User: I have two sequences to work from. The target is a DUF1971 domain-containing protein from Sphingomonadales: MTEPYKSTPEFDQDSLPDALRKAHSTKEGVWGLLVVGKGAVRLVFHEPRREVSVRPGQPAVIPPQAVHHVETDGPMLMHVEFHTHDPSSAAG
The binder is a nanobody, and this is its starting sequence: EVKLVESGGGLVQPGGSLRLSCAASGSLSNLFSAGWYRQTPGKQRDLVADILTSGSTDYGDSVKGRFTISRDNTKNTVYLQMNSLKPEDTAVYYCYGLDYEYGQYWGQGTQVTVSS

The two are predicted to dock like this:
């Protein structure tokens, strides 16, 4: 398992950038890992549509170029880690 | 690193128009989202408009139909065309950028005042 090459600051329900609440994607070759420290976040993928409830200890992978957005429902803390390969694929 | 500089603010009469510009020091294509927020004293910054590299736009409810955001990658500039201005539009307008690794960049702000 490799370390992320970058991590965002922690966001709460008020500081989460508005653009992340709208359809967007990472660049080719860039994997995101959505990590929740408190509360829950709904990660919504658009094609095919599926929703993932992300909670502490249950980080979610965002594949390169996957169109998605983030929804919040109440207080939460999250950050995103960026990787050059699938962070969930480590032999473990 | 991206540096954002606003221009075009000023005093305008109700019903008038104003065009704000935001020049980026780096390539505008490095910003996944670029746009404008505004703030009145004692209040939090509110979204006015943003535009994604995809071309997708979003607007605050109070400005829909009156304001238009655009970007010119050749000039590394984001524009906000403000029409049918109202006294309620009076605020400091900040250019904003969000890069693909969610780094946030803010301009210094430009004052827009709508008054007779």
């Amino acid at each position: 398992m490799t370390e992320p090459y970058k991590s965002t600051p922690e966001f709460d329900q008020d500081s989460l950038p508005d653009a992340l609440r709208k359809a967007h994607s990472t660049k080719e070759g860039v994997w995101g890992l959505l990590v929740v420290g408190k509360g829950a976040v709904r990660l919504v993928f658009h094609e095919p549509r599926r929703e993932v409830s992300v909670r502490p200890g249950q980080p979610a992978v965002i594949p390169p170029q996957a169109v998605h957005h983030v929804e919040t429902d109440g207080p939460m803390l999250m950050h995103v880690e960026f990787h050059t390969h699938d962070p969930s694929s480590a032999a473990g | 690193e991206v540096k954002l500089v606003e221009s075009g603010g000023g005093l305008v009469q109700p019903g008038g128009s104003l065009r704000l510009s935001c020049a980026a020091s780096g390539s505008l294509s490095n910003l996944f989202s670029a746009g404008w927020y505004r703030q009145t004293p004692g209040k939090q910054r509110d979204l006015v408009a943003d535009i994604l590299t995809s071309g997708s736009t979003d607007y605050g409810d109070s400005v829909k139909g009156r304001f238009t955001i655009s970007r010119d990658n050749t000039k590394n500039t984001v524009y906000l065309q403000m029409n049918s201005l109202k006294p309620e539009d009076t605020a400091v307008y900040y250019c904003y950028g969000l890069d693909y690794e969610y780094g946030q960049y803010w301009g210094q702000g430009t004052q827009v005042t709508v008054s007779s």
Where on the target does it sit?

Expert: Residues are counted straight along each chain, not by an antibody scheme. The structures and the binding outcomes discussed here are all computed; none has been measured. In the starting model, the nanobody covers a short helix on the target, D18 to L20, with the loops beside it and parts of nearby strands. The surface is mixed: K6, K22 and K27 are positively charged, while P17, A19, L20, V80 and F82 are nonpolar.

In CDR1, the binder's F32 lies against the target's A19, L20 and H24. In CDR2, D50 and D58 both form salt bridges with K22. In CDR3, L98 meets P17, Y100 meets K27, E101 pairs with K6 and hydrogen-bonds to Y5, and Y102 reaches T8, L20, V80 and F82 and hydrogen-bonds to H24. Framework residue Y37 hydrogen-bonds to D18. This design is the first parent.

User: Start with CDR3. What happens with Y102L?

Expert: Predicted affinity is about the same, so the parent stays as it is. Y102 touches T8, L20, V80 and F82 on the target and hydrogen-bonds to H24. L102 keeps all the nonpolar contacts and loses the hydrogen bond. Leucine is large and greasy enough to cover the same patch, which probably offsets that loss.

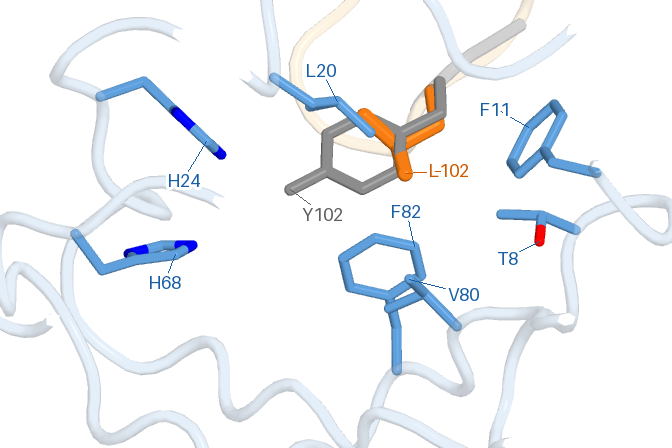
Y102L near target residues T8, L20, H24, V80 and F82, with the old side chain in gray, the new one in orange and the target in blue. These views use one predicted model apiece and draw its polar contacts as dashes; the text goes by what most predictions agree on, which may be fewer bonds.

User: Next, a double replacement: F32H in CDR1 with Q104M in CDR3.

Expert: Predicted affinity is far lower, and the parent is kept. F32 rests on A19, L20 and H24, while Q104 only grazes F11 and P17. With both changes, the model offers no pose worth trusting, so the new contacts can't be read. Histidine is more polar than phenylalanine and may suit the nonpolar part of this patch less well, but the round can't separate the two changes.

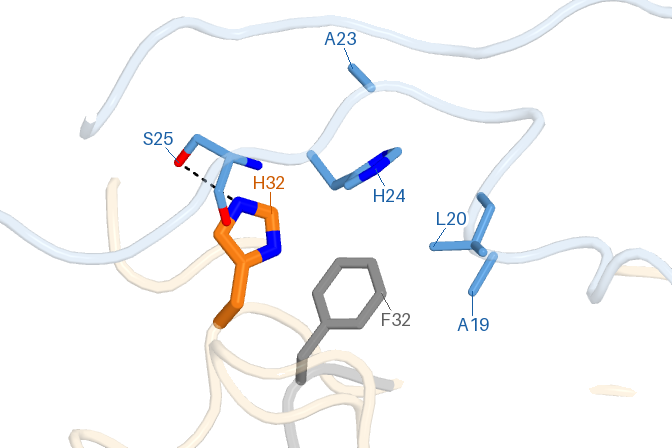
F32H beside target residues A19, L20 and H24.

User: What about F32I together with L52M, which sits in CDR2?

Expert: Predicted affinity is higher, and this pair becomes the new parent. I32 gives up A19 and L20 and stays against H24. M52 now lies on A19 and K22, where L52 had only slight contact with A19 and A23. Y100 also picks up T26. One reading is that the smaller isoleucine leaves room for the long, flexible methionine. The two changes arrive together, so neither can claim the gain.

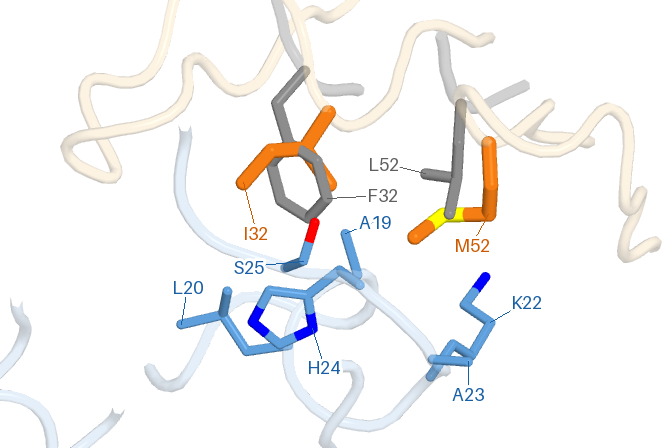
F32I and L52M around target residues A19, K22 and H24.

User: With I32 and M52 in place, how does D50V with D58E do in CDR2?

Expert: It does badly: predicted affinity is far lower, and the parent remains. D50 and D58 each form a salt bridge with the target's K22. E58 keeps its bridge and also lies along K22, but V50 has no lasting contact with the target. The likelier cost is the charge missing at 50, since valine can't pair with a lysine, though D58E isn't tested alone.

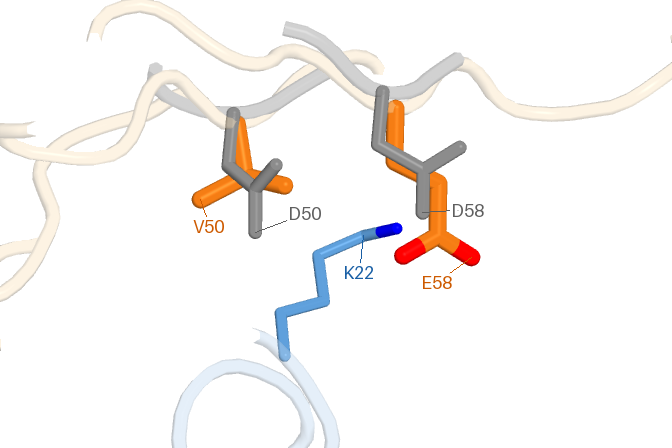
D50V and D58E facing target residue K22.

User: Now a single replacement in CDR1, I32Y.

Expert: Predicted affinity drops to far lower, so I32 stays in the parent. Y32 actually touches more locally, adding A23 to H24. The losses are elsewhere: M52 comes off A19 and K22, and D58 loses its salt bridge with K22. Y96 and L98 gain contact with A19, and L98 with H24, without making up for it. The bulkier ring probably pushes the neighboring contacts out of their arrangement.

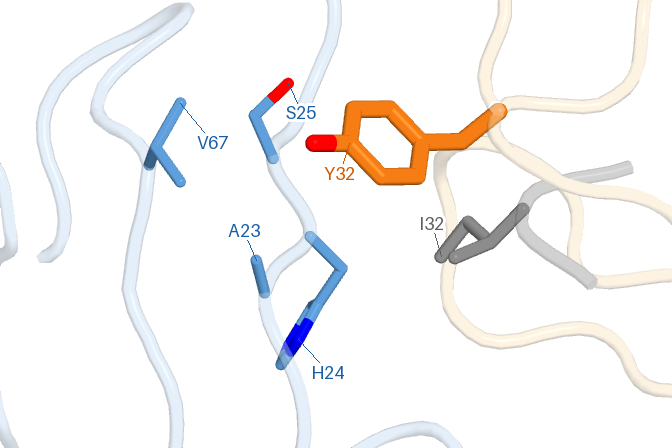
I32Y near target residues A23 and H24.

User: Back to CDR3, with L98F and E101K together.

Expert: Predicted affinity is far lower, and neither change is carried forward. In the parent, L98 sits against P17 and L20, and E101 hydrogen-bonds to Y5 while touching Y5, K6 and F82. The altered design has no reliable modelled pose. E101K puts a positive charge where the target already has K6, so repulsion is a reasonable suspect, but L98F may share the blame.

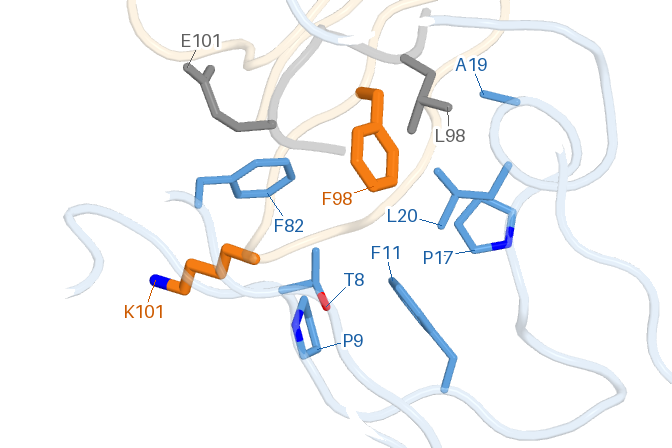
L98F and E101K, with target residues P17, L20 and F82 among those drawn.

User: And L98W with Y100N?

Expert: That also leaves predicted affinity far lower, and the parent doesn't change. L98 starts against P17 and L20, and Y100 against S25, T26 and K27. Again the model settles on no dependable pose. Tryptophan is much bulkier than leucine, and asparagine lacks tyrosine's broad ring, so either could plausibly hurt. The round doesn't say which does.

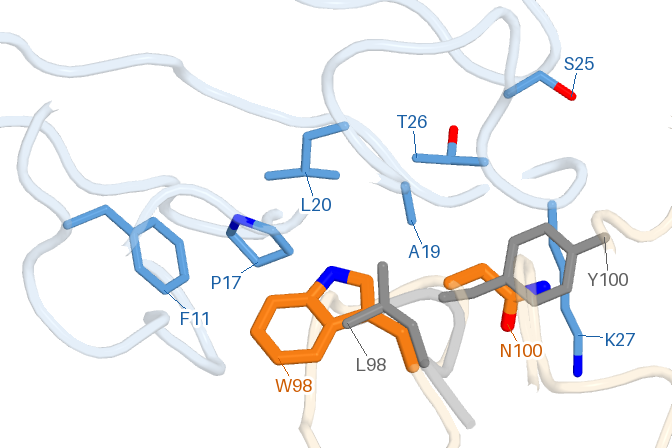
L98W and Y100N near target residues P17, L20, S25, T26 and K27.

User: Try N30D in CDR1 with M52R in CDR2.

Expert: Predicted affinity is far lower, and the parent holds. N30 has only a marginal contact with K27, and D30 has no lasting one, so the added negative charge finds no partner. M52 lies on A19 and K22; R52 loses both. A positively charged arginine is a poor match for a spot beside K22, which may explain much of the drop, although the two changes are not separated.

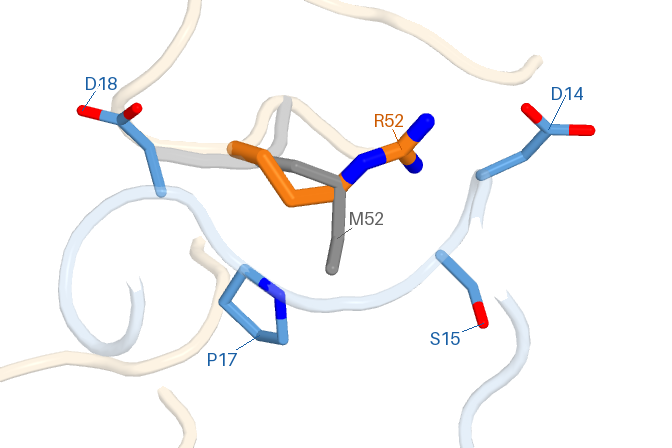
M52R, with the old binder laid onto the new pose, near target residues P17 and D18.

User: Y102F next, paired with Q104E, both in CDR3.

Expert: Predicted affinity is far lower, so Y102 and Q104 stay. F102 still covers T8, L20, V80 and F82 and adds F11, but it loses H24, including the hydrogen bond. E104 gains a firmer contact with P17. These contacts don't account for so large a drop: Y102L loses the same hydrogen bond in the starting design at no predicted cost. Q104E may matter, but this round can't show it.

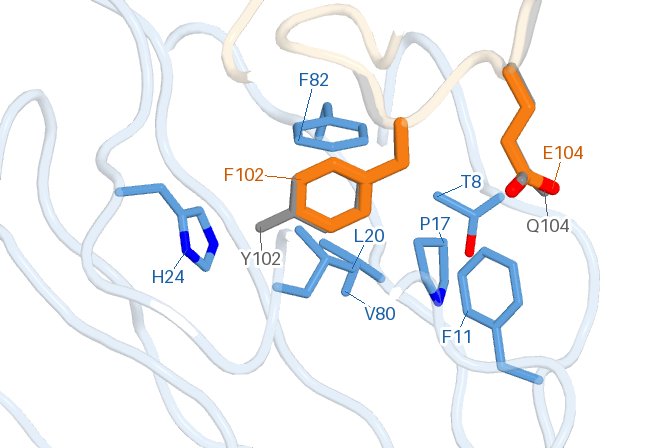
Y102F and Q104E near target residues F11, P17, H24 and F82.

User: What do D50G and E101T do together?

Expert: They make predicted affinity far lower, and the parent stands. D50 forms a salt bridge with K22, while E101 hydrogen-bonds to Y5 and lies against Y5, K6 and F82. No trustworthy pose comes out for the double variant. Both replacements remove a negative charge from a surface with lysines nearby, which fits the drop without showing how much each contributes.

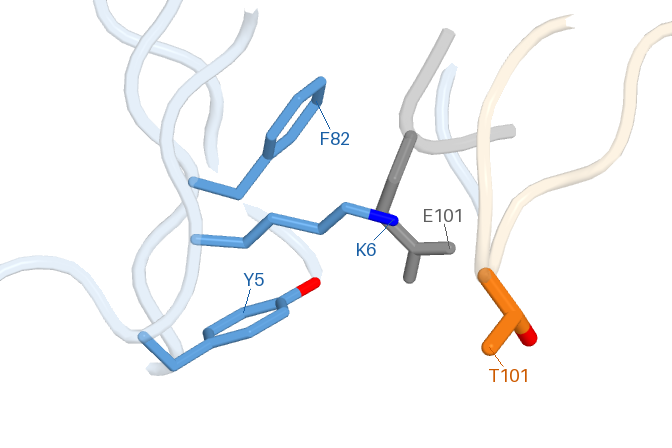
E101T laid onto the earlier design's pose, near target residues Y5, K6 and F82.

User: Y102 again, this time alone: Y102A.

Expert: Predicted affinity is lower, though not drastically, and Y102 stays in the parent. The tyrosine reaches T8, L20, H24, V80 and F82 and hydrogen-bonds to H24. A102 keeps only T8 and gains F11. Alanine is probably too small to cover this patch, whereas leucine, tried earlier, is large enough to keep the nonpolar contacts.

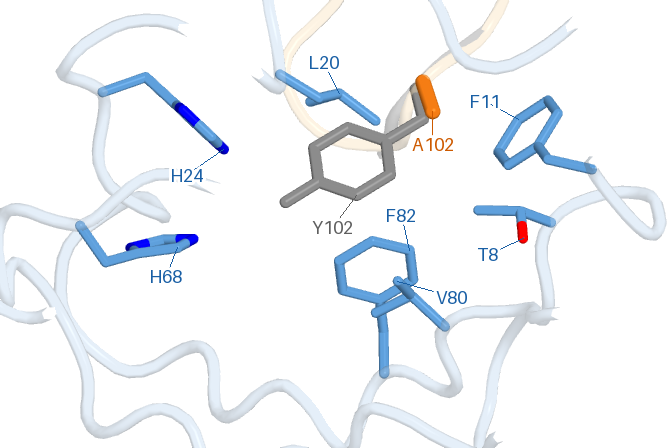
Y102A near target residues T8, F11, L20, H24, V80 and F82.

User: How about S33E in CDR1 with Q104E in CDR3?

Expert: Predicted affinity is far lower, and the parent is unchanged. S33 has a faint contact with A19, and Q104 equally faint ones with F11 and P17. The double variant has no pose that can be relied on. A large charged side chain seems a poor neighbor for small, nonpolar A19, but Q104E is present as well, so the cause stays open.

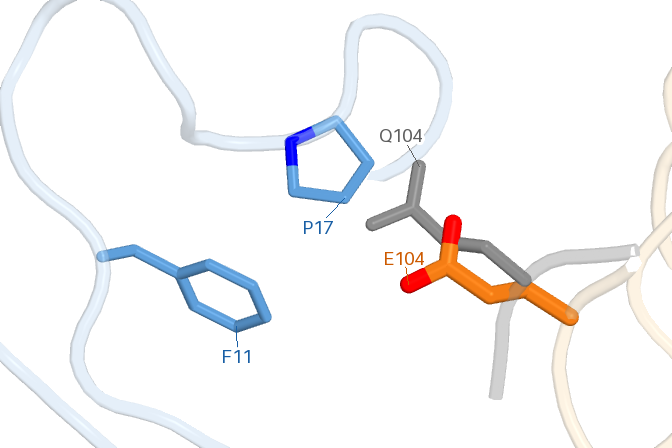
Q104E laid onto the earlier design's pose, near target residues F11 and P17.

User: Staying in CDR3, what about L98I with G103E?

Expert: Predicted affinity is higher, and both replacements enter the parent. I98 keeps P17 but lets go of L20. G103 has no lasting contact with the target, whereas E103 lies on K6 and forms a salt bridge with it. I32 also regains A19. The new pairing of opposite charges is the most evident reason for the gain, but L98I comes with it and its share is unknown.

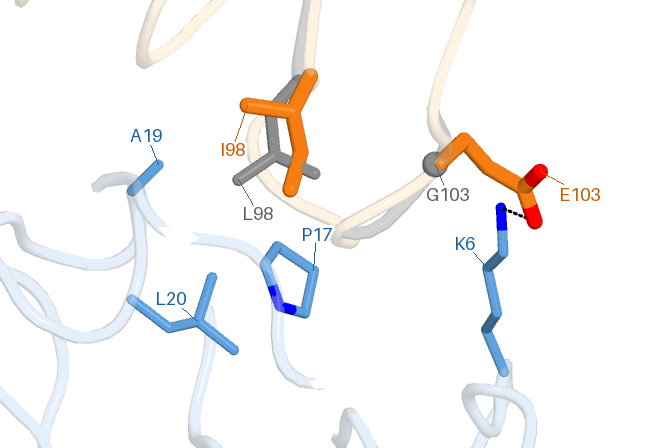
L98I and G103E near target residues K6, P17 and L20.

User: On that new parent, what do Y100K and E101Q do?

Expert: They leave predicted affinity far lower, so both are dropped. K100 loses S25 and T26 and keeps only K27, a residue of like charge. Q101 keeps its hydrogen bond to Y5 and its contacts with Y5, K6 and F82, but not the salt bridge with K6. Y102 gains a hydrogen bond to H68. Both replacements worsen the charge match with the target's lysines, which is a likely reason, though not one that can be divided between them.

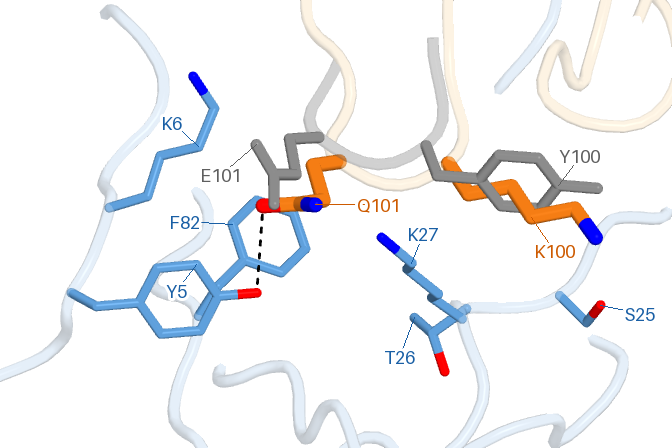
Y100K and E101Q near target residues Y5, K6, T26 and K27.

User: D50Q with Q104H?

Expert: Predicted affinity is lower, and the parent is retained. Q50 loses the salt bridge with K22 and lies against D18 instead. H104 holds the same contact with P17 that Q104 has. D58 also loses its salt bridge with K22, and E101 its bridge with K6. Glutamine is polar but uncharged, so it can't replace aspartate's pairing with lysine; that probably contributes, with Q104H still a possible factor.

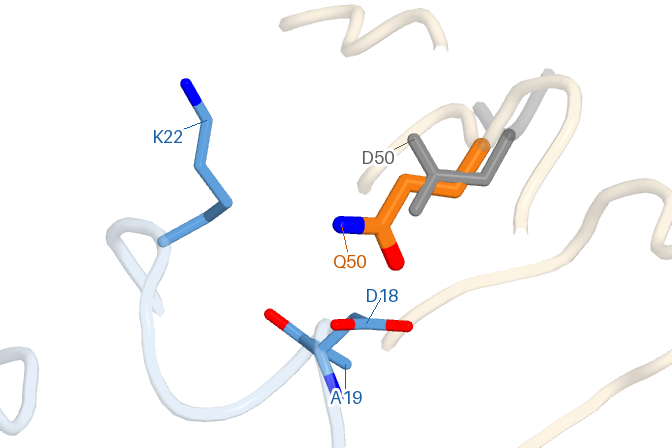
D50Q near target residues D18, A19 and K22.

User: Then a small single replacement in CDR1, S33A.

Expert: Predicted affinity is higher, and A33 joins the parent. The contacts hardly explain it: A33 touches A19 as slightly as S33 does, and I32 even loses its contact with A19. Removing a polar hydroxyl beside a nonpolar alanine may help a little, but that is a guess from chemistry. Since this is the only change, the predicted gain does belong to it.

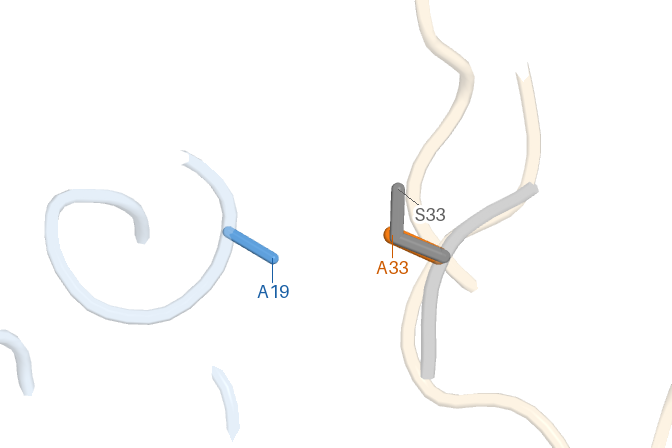
S33A beside target residue A19.

User: And Y96H in CDR3?

Expert: Predicted affinity hardly moves, so the parent keeps Y96. The tyrosine has only a glancing contact with P17, and H96 has no lasting one. I32 regains A19 along the way. A side chain contributing so little at the interface can probably be exchanged at little cost, which fits the flat result.

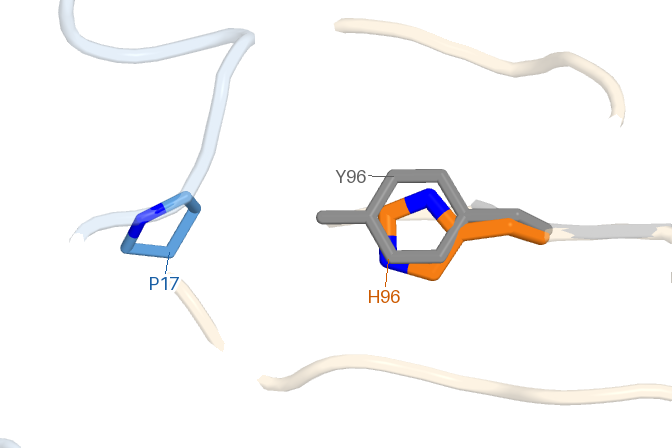
Y96H near target residue P17.

User: What about I32S with M52W?

Expert: Predicted affinity is far lower, and I32 and M52 remain in the parent. I32 rests on H24, and M52 on A19 and K22. The double variant yields no believable pose. Serine is small and polar where isoleucine is nonpolar, and tryptophan is bulky and rigid where methionine is slim and flexible. Either mismatch could be responsible.

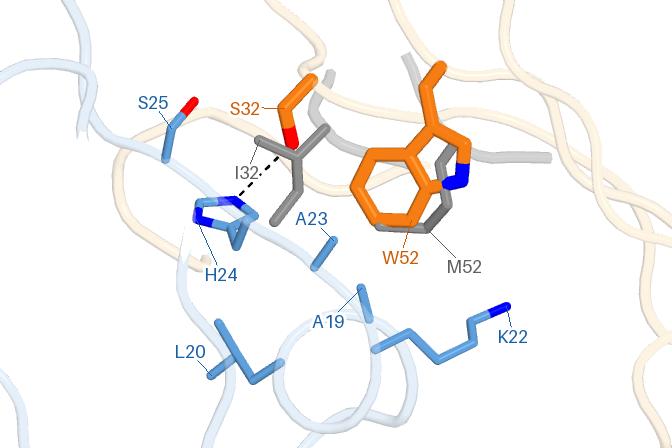
I32S and M52W near target residues A19, K22 and H24.

User: So which design stands as the overall best, and how does it compare with the start?

Expert: It is the parent from the S33A round, carrying F32I, S33A, L52M, L98I and G103E. Its predicted affinity is far higher than the starting design's, and its modelled interface is confident. The sequence is: EVKLVESGGGLVQPGGSLRLSCAASGSLSNLIAAGWYRQTPGKQRDLVADIMTSGSTDYGDSVKGRFTISRDNTKNTVYLQMNSLKPEDTAVYYCYGIDYEYEQYWGQGTQVTVSS

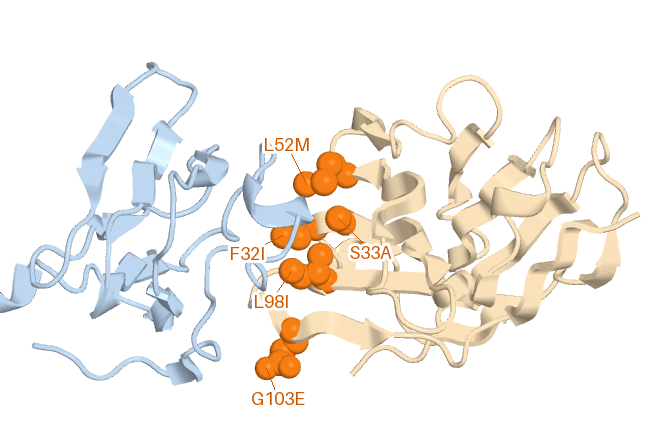
The whole final complex, with the target in pale blue, the binder in pale orange and the side chains that differ from the start as orange spheres.

User: What does this target want from a binder?

Expert: Above all, the predictions favor negative charge facing its lysines. D50 and D58 serve K22; E101 and E103 serve K6. Replacing D50 with valine, glycine or glutamine lowers predicted affinity each time, as does replacing E101 with lysine, threonine or glutamine, though always alongside another change. E103 arrives in an improved pair. At 58, glutamate keeps the salt bridge, but it is tried only with D50V.

Around A19 and H24, they favor compact or flexible nonpolar side chains: I32 and M52, which come in together. Tyrosine at 32 is costly on its own; histidine and serine there, and arginine and tryptophan at 52, appear only in losing pairs. Alanine at 33 helps by itself, while glutamate there appears only in a losing pair.

In CDR3, position 102 needs a side chain big enough to cover T8, L20, V80 and F82. Tyrosine does this, leucine matches it in the starting design, and alanine falls short. Phenylalanine's poor result comes with Q104E, so it remains unsettled. Y100 is worth keeping against S25, T26 and K27, since asparagine and lysine both appear in losing pairs. Against P17, isoleucine at 98 belongs to an improved pair, and the bulkier phenylalanine and tryptophan to losing ones. Q104 is also best left alone: every pair that changes it scores lower, though its own role is never isolated. Position 96 looks tolerant, at least of histidine.

The main thing to avoid is new positive charge near K6, K22 or K27. E101K, M52R and Y100K all sit in pairs with far lower predicted affinity. Bulky rings at 32, 52 or 98 also look risky, with I32Y the only one of these tested alone.